Interviewer: The target is lactoylglutathione lyase from Bacillota, possibly a single domain of it.

Target sequence: MITGIHHVSMKCTAEEFPRVHAFYSELLGLPAEHEWNGGVMYRCGNCLIEIFNDQPGIREKGAVRHFAFCCDTVDETVKKLEEAGYECFVAPKEIILDSKPEVRARIAFVKGPVGEEIELFDEH

Starting minibinder: GKLKYNKKGAEAFNIAAELKYGKKVKPKDIKEGAEILKEYASPYVLKALAGIDPADFKEELKELKKVVAKYAKSDDEKIREAAKELLKKLQ

Co-folded model of the target and the binder:
Amino acid sequence: MITGIHHVSMKCTAEEFPRVHAFYSELLGLPAEHEWNGGVMYRCGNCLIEIFNDQPGIREKGAVRHFAFCCDTVDETVKKLEEAGYECFVAPKEIILDSKPEVRARIAFVKGPVGEEIELFDEH
Amino acid sequence: GKLKYNKKGAEAFNIAAELKYGKKVKPKDIKEGAEILKEYASPYVLKALAGIDPADFKEELKELKKVVAKYAKSDDEKIREAAKELLKKLQ
Repeated sequence: MITGIHHVSMKCTAEEFPRVHAFYSELLGLPAEHEWNGGVMYRCGNCLIEIFNDQPGIREKGAVRHFAFCCDTVDETVKKLEEAGYECFVAPKEIILDSKPEVRARIAFVKGPVGEEIELFDEH
Repeated sequence: GKLKYNKKGAEAFNIAAELKYGKKVKPKDIKEGAEILKEYASPYVLKALAGIDPADFKEELKELKKVVAKYAKSDDEKIREAAKELLKKLQ
């Protein structure tokens, strides 16, 4: 039985790793729960963000467009990320998704250190 | 709200990341960290330099003490706390 998402996995180069590590561990505040020679997994609730630091990976957009963090401080987090030089390309706003059941949220989108698109999502 | 890209913030954060998590801390990175603090009060650069062996500060020490002592009196708690910690190491 599938019970959840265990992790999302990404790649970066060894040269990129210092800023990727600082982004996830310090700016986002995700503990580096598992570390090895070629990577790290950052704890985010019931999920892990996995980074392998051995190659750039594929950076073109595909069917996977972004991933979203649960975030109860969307505006404050965007401000913190922008102060560190990360682009917010969808400013904090209220949304209503006309789904069944309906979703209401405050959201924003930022670009991460290797161009990954990250949504901040405060579901109401 | 107004959300602004911060070019000096980006430069400071990248310098701090290299100092803290780079494979090898280079004298030029320490110099760049000290220089950026003259223009921008980065808590990330202050924290990164606090983790550096004081012996590696060499030529930057005197000027850095002056800048950091100023930031230890900052109205911003994050900057003030990071500056106080670094100042202790520079003693």

Designer: Every structure and effect on binding here is a presumably reasonable estimate from a prediction model, and none is a measurement.

Interviewer: The first candidate is K23→R. The binder's K23 sits in a loop and only grazes the target's A14. What happens?

Designer: The modelled interface deteriorates, and the binder has no reliable placement on the target. Arginine keeps the positive charge and the old contact is marginal, so the contacts don't explain this. The starting design remains the running best.

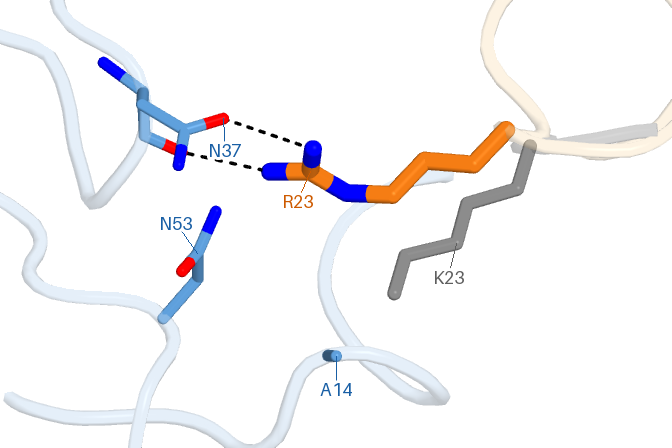
K23→R near the target's A14, N37 and N53, with the old side chain in gray, the new one in orange and target residues in blue. The close-ups each come from a single predicted structure, whose polar contacts are dashed; the text counts only contacts that most of the models share.

Interviewer: How about A17→L? In the binder's first helix, A17 rests against the target's R19.

Designer: That candidate is predicted to bind far more weakly, with no dependable pose. Alanine's methyl group lets a helix lie close to its partner, and there may be no room for leucine's extra bulk.

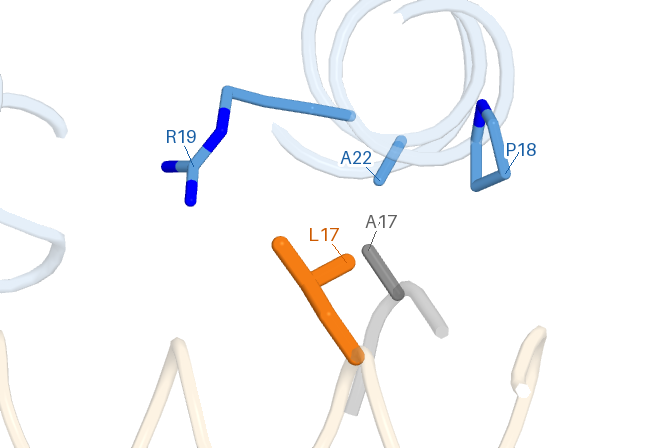
A17→L with the target's P18, R19 and A22.

Interviewer: On the same helix, take F13→I. The binder's F13 packs against the target's A22, L27, A84 and Y86.

Designer: The modelled interface deteriorates sharply, and the binder's position becomes uncertain. Those target residues make a largely nonpolar patch. Isoleucine is hydrophobic too, but it is shorter and branches next to the backbone, so it probably cannot span the patch as a flat ring does.

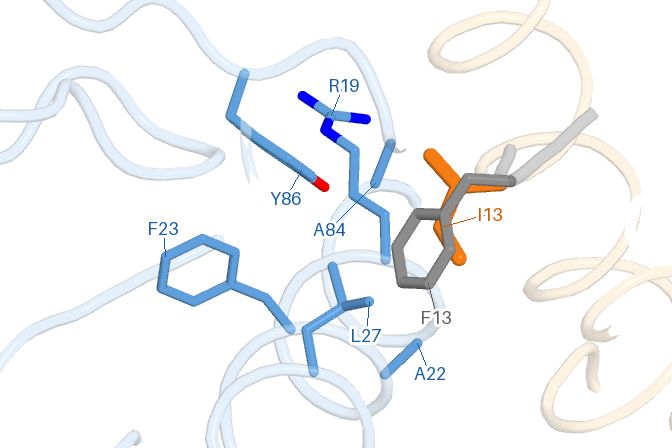
F13→I among the target's R19, A22, F23, L27, A84 and Y86.

Interviewer: Next is Y21→K, also in the first helix. The binder's Y21 lies against the target's P18, H21, A22 and E26, and hydrogen-bonds to that E26.

Designer: Predicted binding is much weaker, and no trustworthy arrangement emerges. Lysine could in principle pair with the glutamate, but a thin, flexible chain is probably a poor substitute for a ring that covers the surrounding surface.

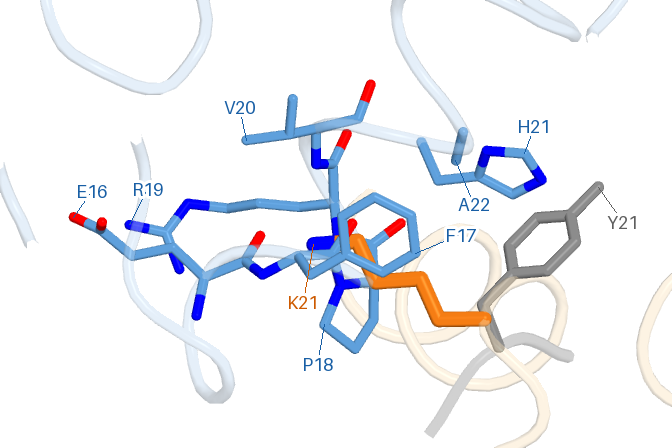
Y21→K, overlaid on the earlier design's pose, with the target's E16, F17, P18, R19, V20, H21 and A22.

Interviewer: And Y21→V, which puts a small nonpolar residue in place of that ring and its hydrogen bond?

Designer: Here the modelled interface deteriorates severely, without a settled pose. Valine has neither tyrosine's reach nor its hydroxyl. Taken with lysine, this suggests that neither charge nor hydrophobicity alone is enough here.

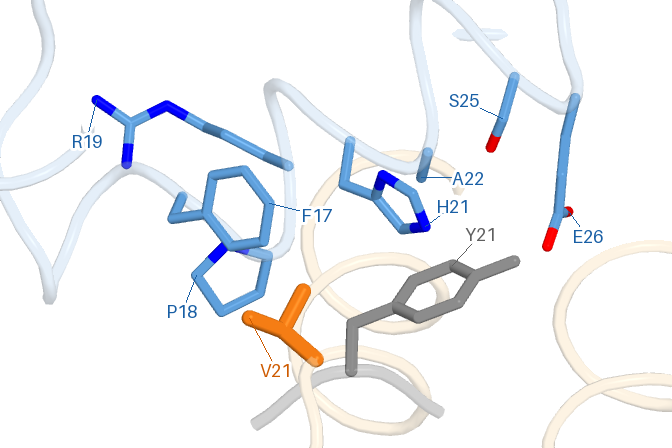
Y21→V, superimposed on the earlier pose, with the target's F17, P18, R19, H21, A22, S25 and E26.

Interviewer: What about G9→A? The binder's G9, in the first helix, brushes the target's E83, A84 and G85.

Designer: The modelled interface improves, and this becomes the running best. A9 touches the same residues just as lightly. Elsewhere, the binder's N14 now packs against the target's R19, while the binder's N6 loses its hydrogen bond to the backbone of the target's E83. The binder's K78 also no longer sits close to the like-charged K80 of the target. Alanine favors a helix more than glycine does, so the gain may come from a steadier helix that seats a little differently.

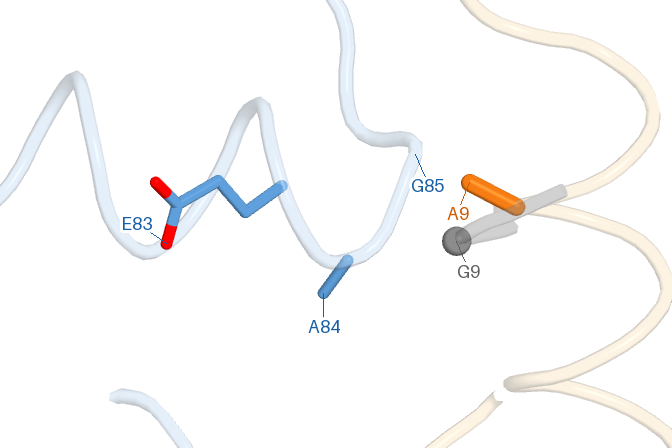
G9→A beside the target's E83, A84 and G85.

Interviewer: With A9 in place, consider N6→K and K20→D together. The binder's loop residue N6 now just skims the target's G85, and its first-helix K20 forms a salt bridge with the target's E26.

Designer: The pair is predicted to bind much more weakly, and the binder finds no clear placement. Aspartate would replace an attraction to E26 with a repulsion, which makes it the likelier cause, though the two changes aren't separated.

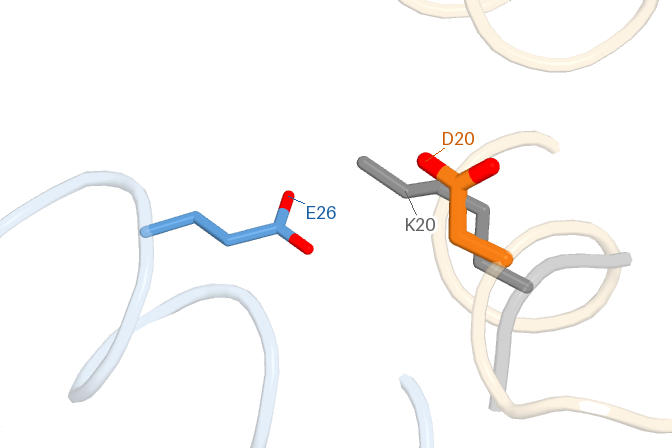
K20→D and the target's E26.

Interviewer: Now A10→K with A17→K, both in the first helix. In the running best, A10 packs against the target's G85, and A17 against the target's P18 and R19.

Designer: There is a large deterioration in the modelled interface, leaving no credible pose. Lysine at 17 would put a long, positive side chain beside the target's positive R19. Crowding there would also fit the leucine result, but K10 may share the blame.

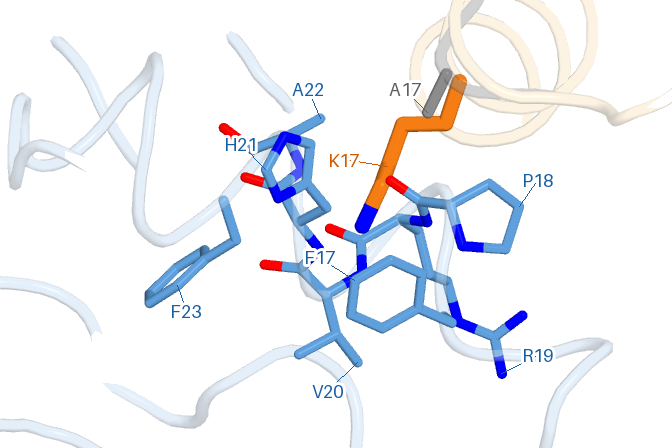
A17→K, placed on the earlier pose, with the target's F17, P18, R19, V20, H21, A22 and F23.

Interviewer: What do E18→Q and Y21→A do? The binder's E18, in the first helix, has only glancing contact with the target's E15 and P18. Its Y21 still packs around the target's H21 and bonds to E26.

Designer: Binding is predicted to be far weaker, and the pose is unresolved. Alanine removes both ring and hydroxyl, which is probably sufficient given the single changes at 21. That leaves the effect of Q18 unknown.

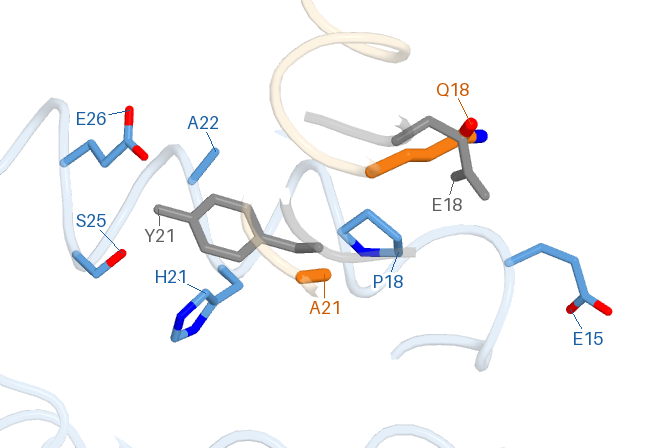
Y21→A and E18→Q, laid over the earlier pose, with the target's E15, P18, H21, A22, S25 and E26.

Interviewer: Then L3→A with Y21→L. The binder's loop residue L3 has no consistent target contact in the running best, while Y21 has its packing and hydrogen bond.

Designer: The modelled interface deteriorates badly, and the binder can't be placed with confidence. Since L3 does little at the interface, suspicion falls on position 21. Leucine offers more nonpolar surface than valine, but it isn't flat and its side chain cannot hydrogen-bond to the target's E26.

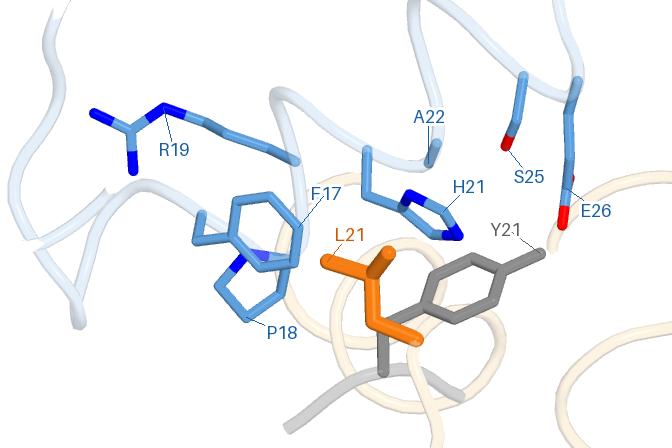
Y21→L, overlaid on the earlier pose, with the target's F17, P18, R19, H21, A22, S25 and E26.

Interviewer: Take F13→E with Y21→I. These replace the ring against the target's A22, L27, A84 and Y86, and the ring against its P18, H21, A22 and E26.

Designer: This candidate is predicted to bind far more weakly and has no stable placement. Glutamate would bring a charge into a nonpolar patch, and isoleucine lacks tyrosine's ring and hydroxyl. Either could be enough.

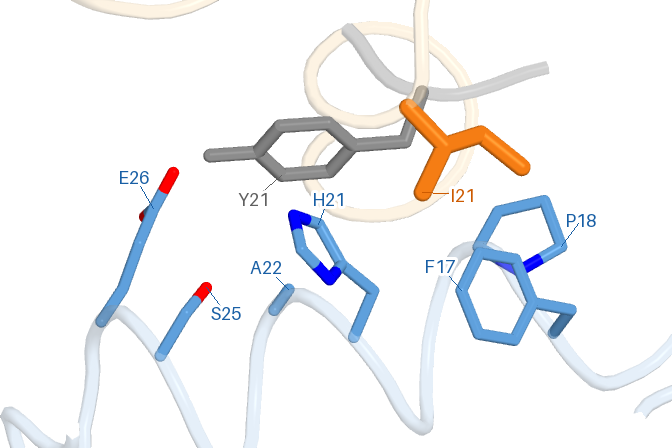
Y21→I, set on the earlier pose, with the target's F17, P18, H21, A22, S25 and E26.

Interviewer: How about Y5→S with E18→F? The binder's loop residue Y5 only grazes the target's G85, and its E18 lightly touches the target's E15 and P18.

Designer: Tighter binding is predicted, so both changes join A9 in the running best. S5 makes no lasting target contact, and F18 just brushes the target's P18. Removing a negative charge near the target's E15 might help, but the contacts give no clear explanation, and neither change can be credited alone.

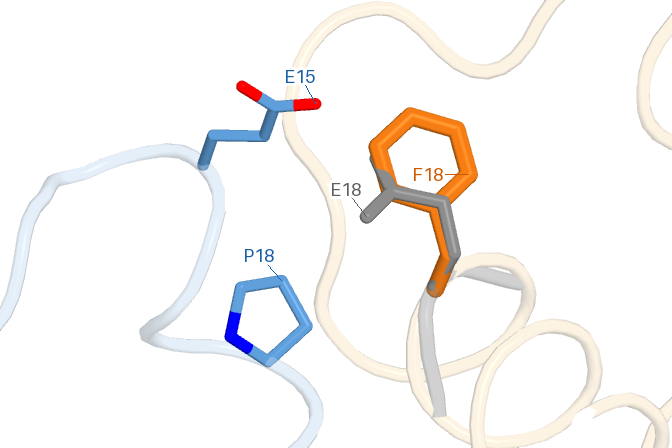
E18→F near the target's E15 and P18.

Interviewer: From there, consider A9→I and Y44→M. The binder's A9 skims the target's E83, A84 and G85, and Y44, in its third helix, packs against the target's L27 and A84.

Designer: The modelled interface deteriorates greatly, although there is still a pose to inspect. I9 now packs against the target's A84 and G85, while M44 loses the contact with L27 and only brushes E83 and A84. The binder's F13 gains packing on the target's R19, and its F18 on the target's P18. So added contacts need not mean a better design. Losing the ring at 44 may be costly, or isoleucine may suit the helix less well than alanine.

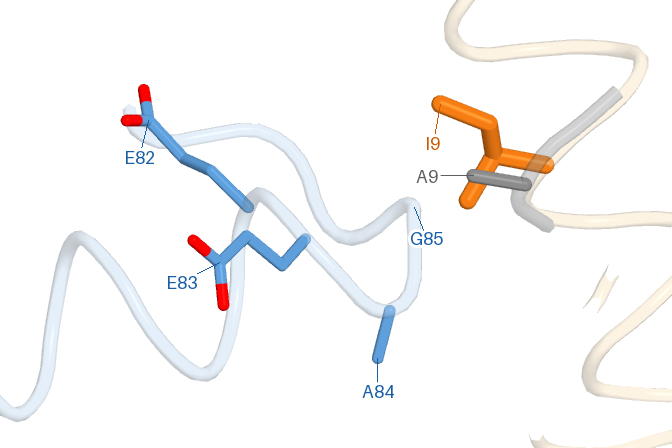
A9→I with the target's E82, E83, A84 and G85.

Interviewer: What about F13→L alone? The binder's F13 still sits against the target's A22, L27, A84 and Y86.

Designer: Predicted binding weakens drastically, with no convincing pose. Leucine branches farther from the backbone than isoleucine and is comfortable in helices, so branching alone is unlikely to explain the earlier result. The patch seems to need the ring's size and flat shape.

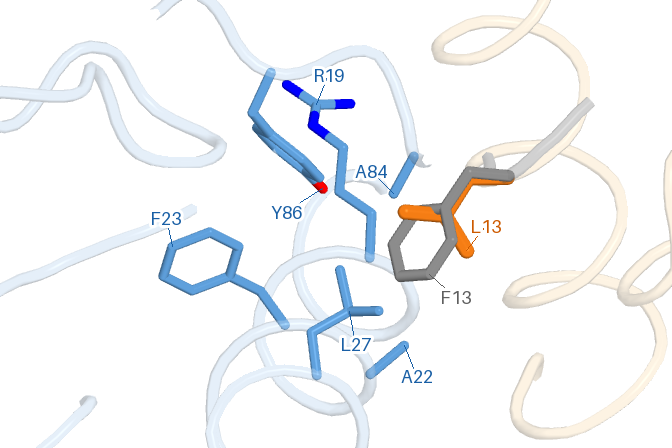
F13→L among the target's R19, A22, F23, L27, A84 and Y86.

Interviewer: Next come A10→R and N14→E, both in the first helix. The binder's A10 rests on the target's G85, and its N14 on the target's R19.

Designer: The modelled interface improves, and the running best takes both changes. R10 packs against the target's G85 and Y86, hydrogen-bonds to the backbone of P113, and makes a backbone-to-backbone hydrogen bond with A84. E14 keeps the packing on the target's R19, adds a salt bridge to it, and hydrogen-bonds to Y86. The binder's F13 also gains the target's F23, while its A17 loses the target's P18.

Arginine's long arm can reach exposed backbone oxygens, and glutamate complements the target's positive charge. Together they plausibly secure the polar rim of the nonpolar patch, though their separate shares are unknown.

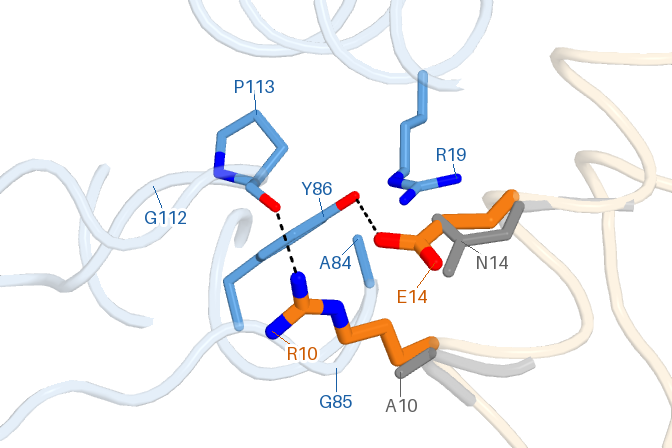
A10→R and N14→E with the target's R19, A84, G85, Y86, G112 and P113.

Interviewer: And F13→V with Y44→K? The binder's F13 now packs against the target's A22, F23, L27, A84 and Y86, and its Y44 against L27 and A84.

Designer: Much weaker binding is predicted, and the placement is no longer reliable. Valine probably leaves much of the patch uncovered, and lysine would bring a charge to its edge. The polar contacts available from R10 and E14 apparently cannot make up for losing both rings.

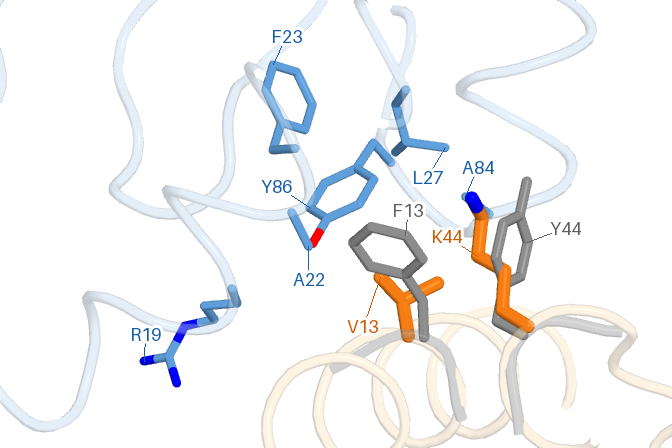
F13→V and Y44→K, superimposed on the earlier pose, with the target's R19, A22, F23, L27, A84 and Y86.

Interviewer: Which design comes out best overall?

Designer: The one carrying Y5→S, G9→A, A10→R, N14→E and E18→F. It is predicted to bind far more tightly than the start, and its interface is modelled with confidence.

Final sequence: GKLKSNKKAREAFEIAAFLKYGKKVKPKDIKEGAEILKEYASPYVLKALAGIDPADFKEELKELKKVVAKYAKSDDEKIREAAKELLKKLQ

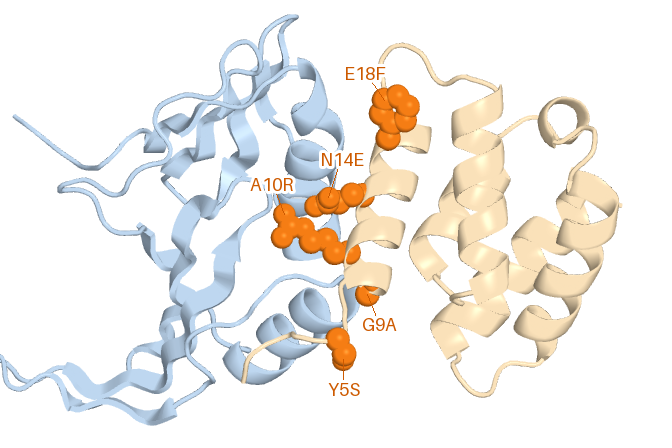
The whole final complex, with the target in pale blue, the binder in pale orange and side chains that differ from the start as orange spheres.

Interviewer: So what does this target want from a binder?

Designer: The predictions favor a helix presenting two aromatic anchors. The binder's F13 covers the patch formed by the target's A22, F23, L27, A84 and Y86, while its Y21 packs against the target's P18, H21 and A22 and hydrogen-bonds to E26. From another helix, the binder's Y44 adds cover over the target's L27 and A84, though it is only ever changed alongside another residue.

Around those rings, they favor matched polar partners: binder K20 for the target's E26, binder E14 for the target's R19 and Y86, and binder R10 reaching the backbone of the target's P113. Alanine suits binder positions 9 and 17, and positions 5 and 18 appear to have more freedom.

They disfavor non-aromatic replacements at binder positions 13 and 21, even hydrophobic ones, as well as extra bulk at 17 and arginine at 23. With less certainty, they also argue against a negative charge facing the target's E26.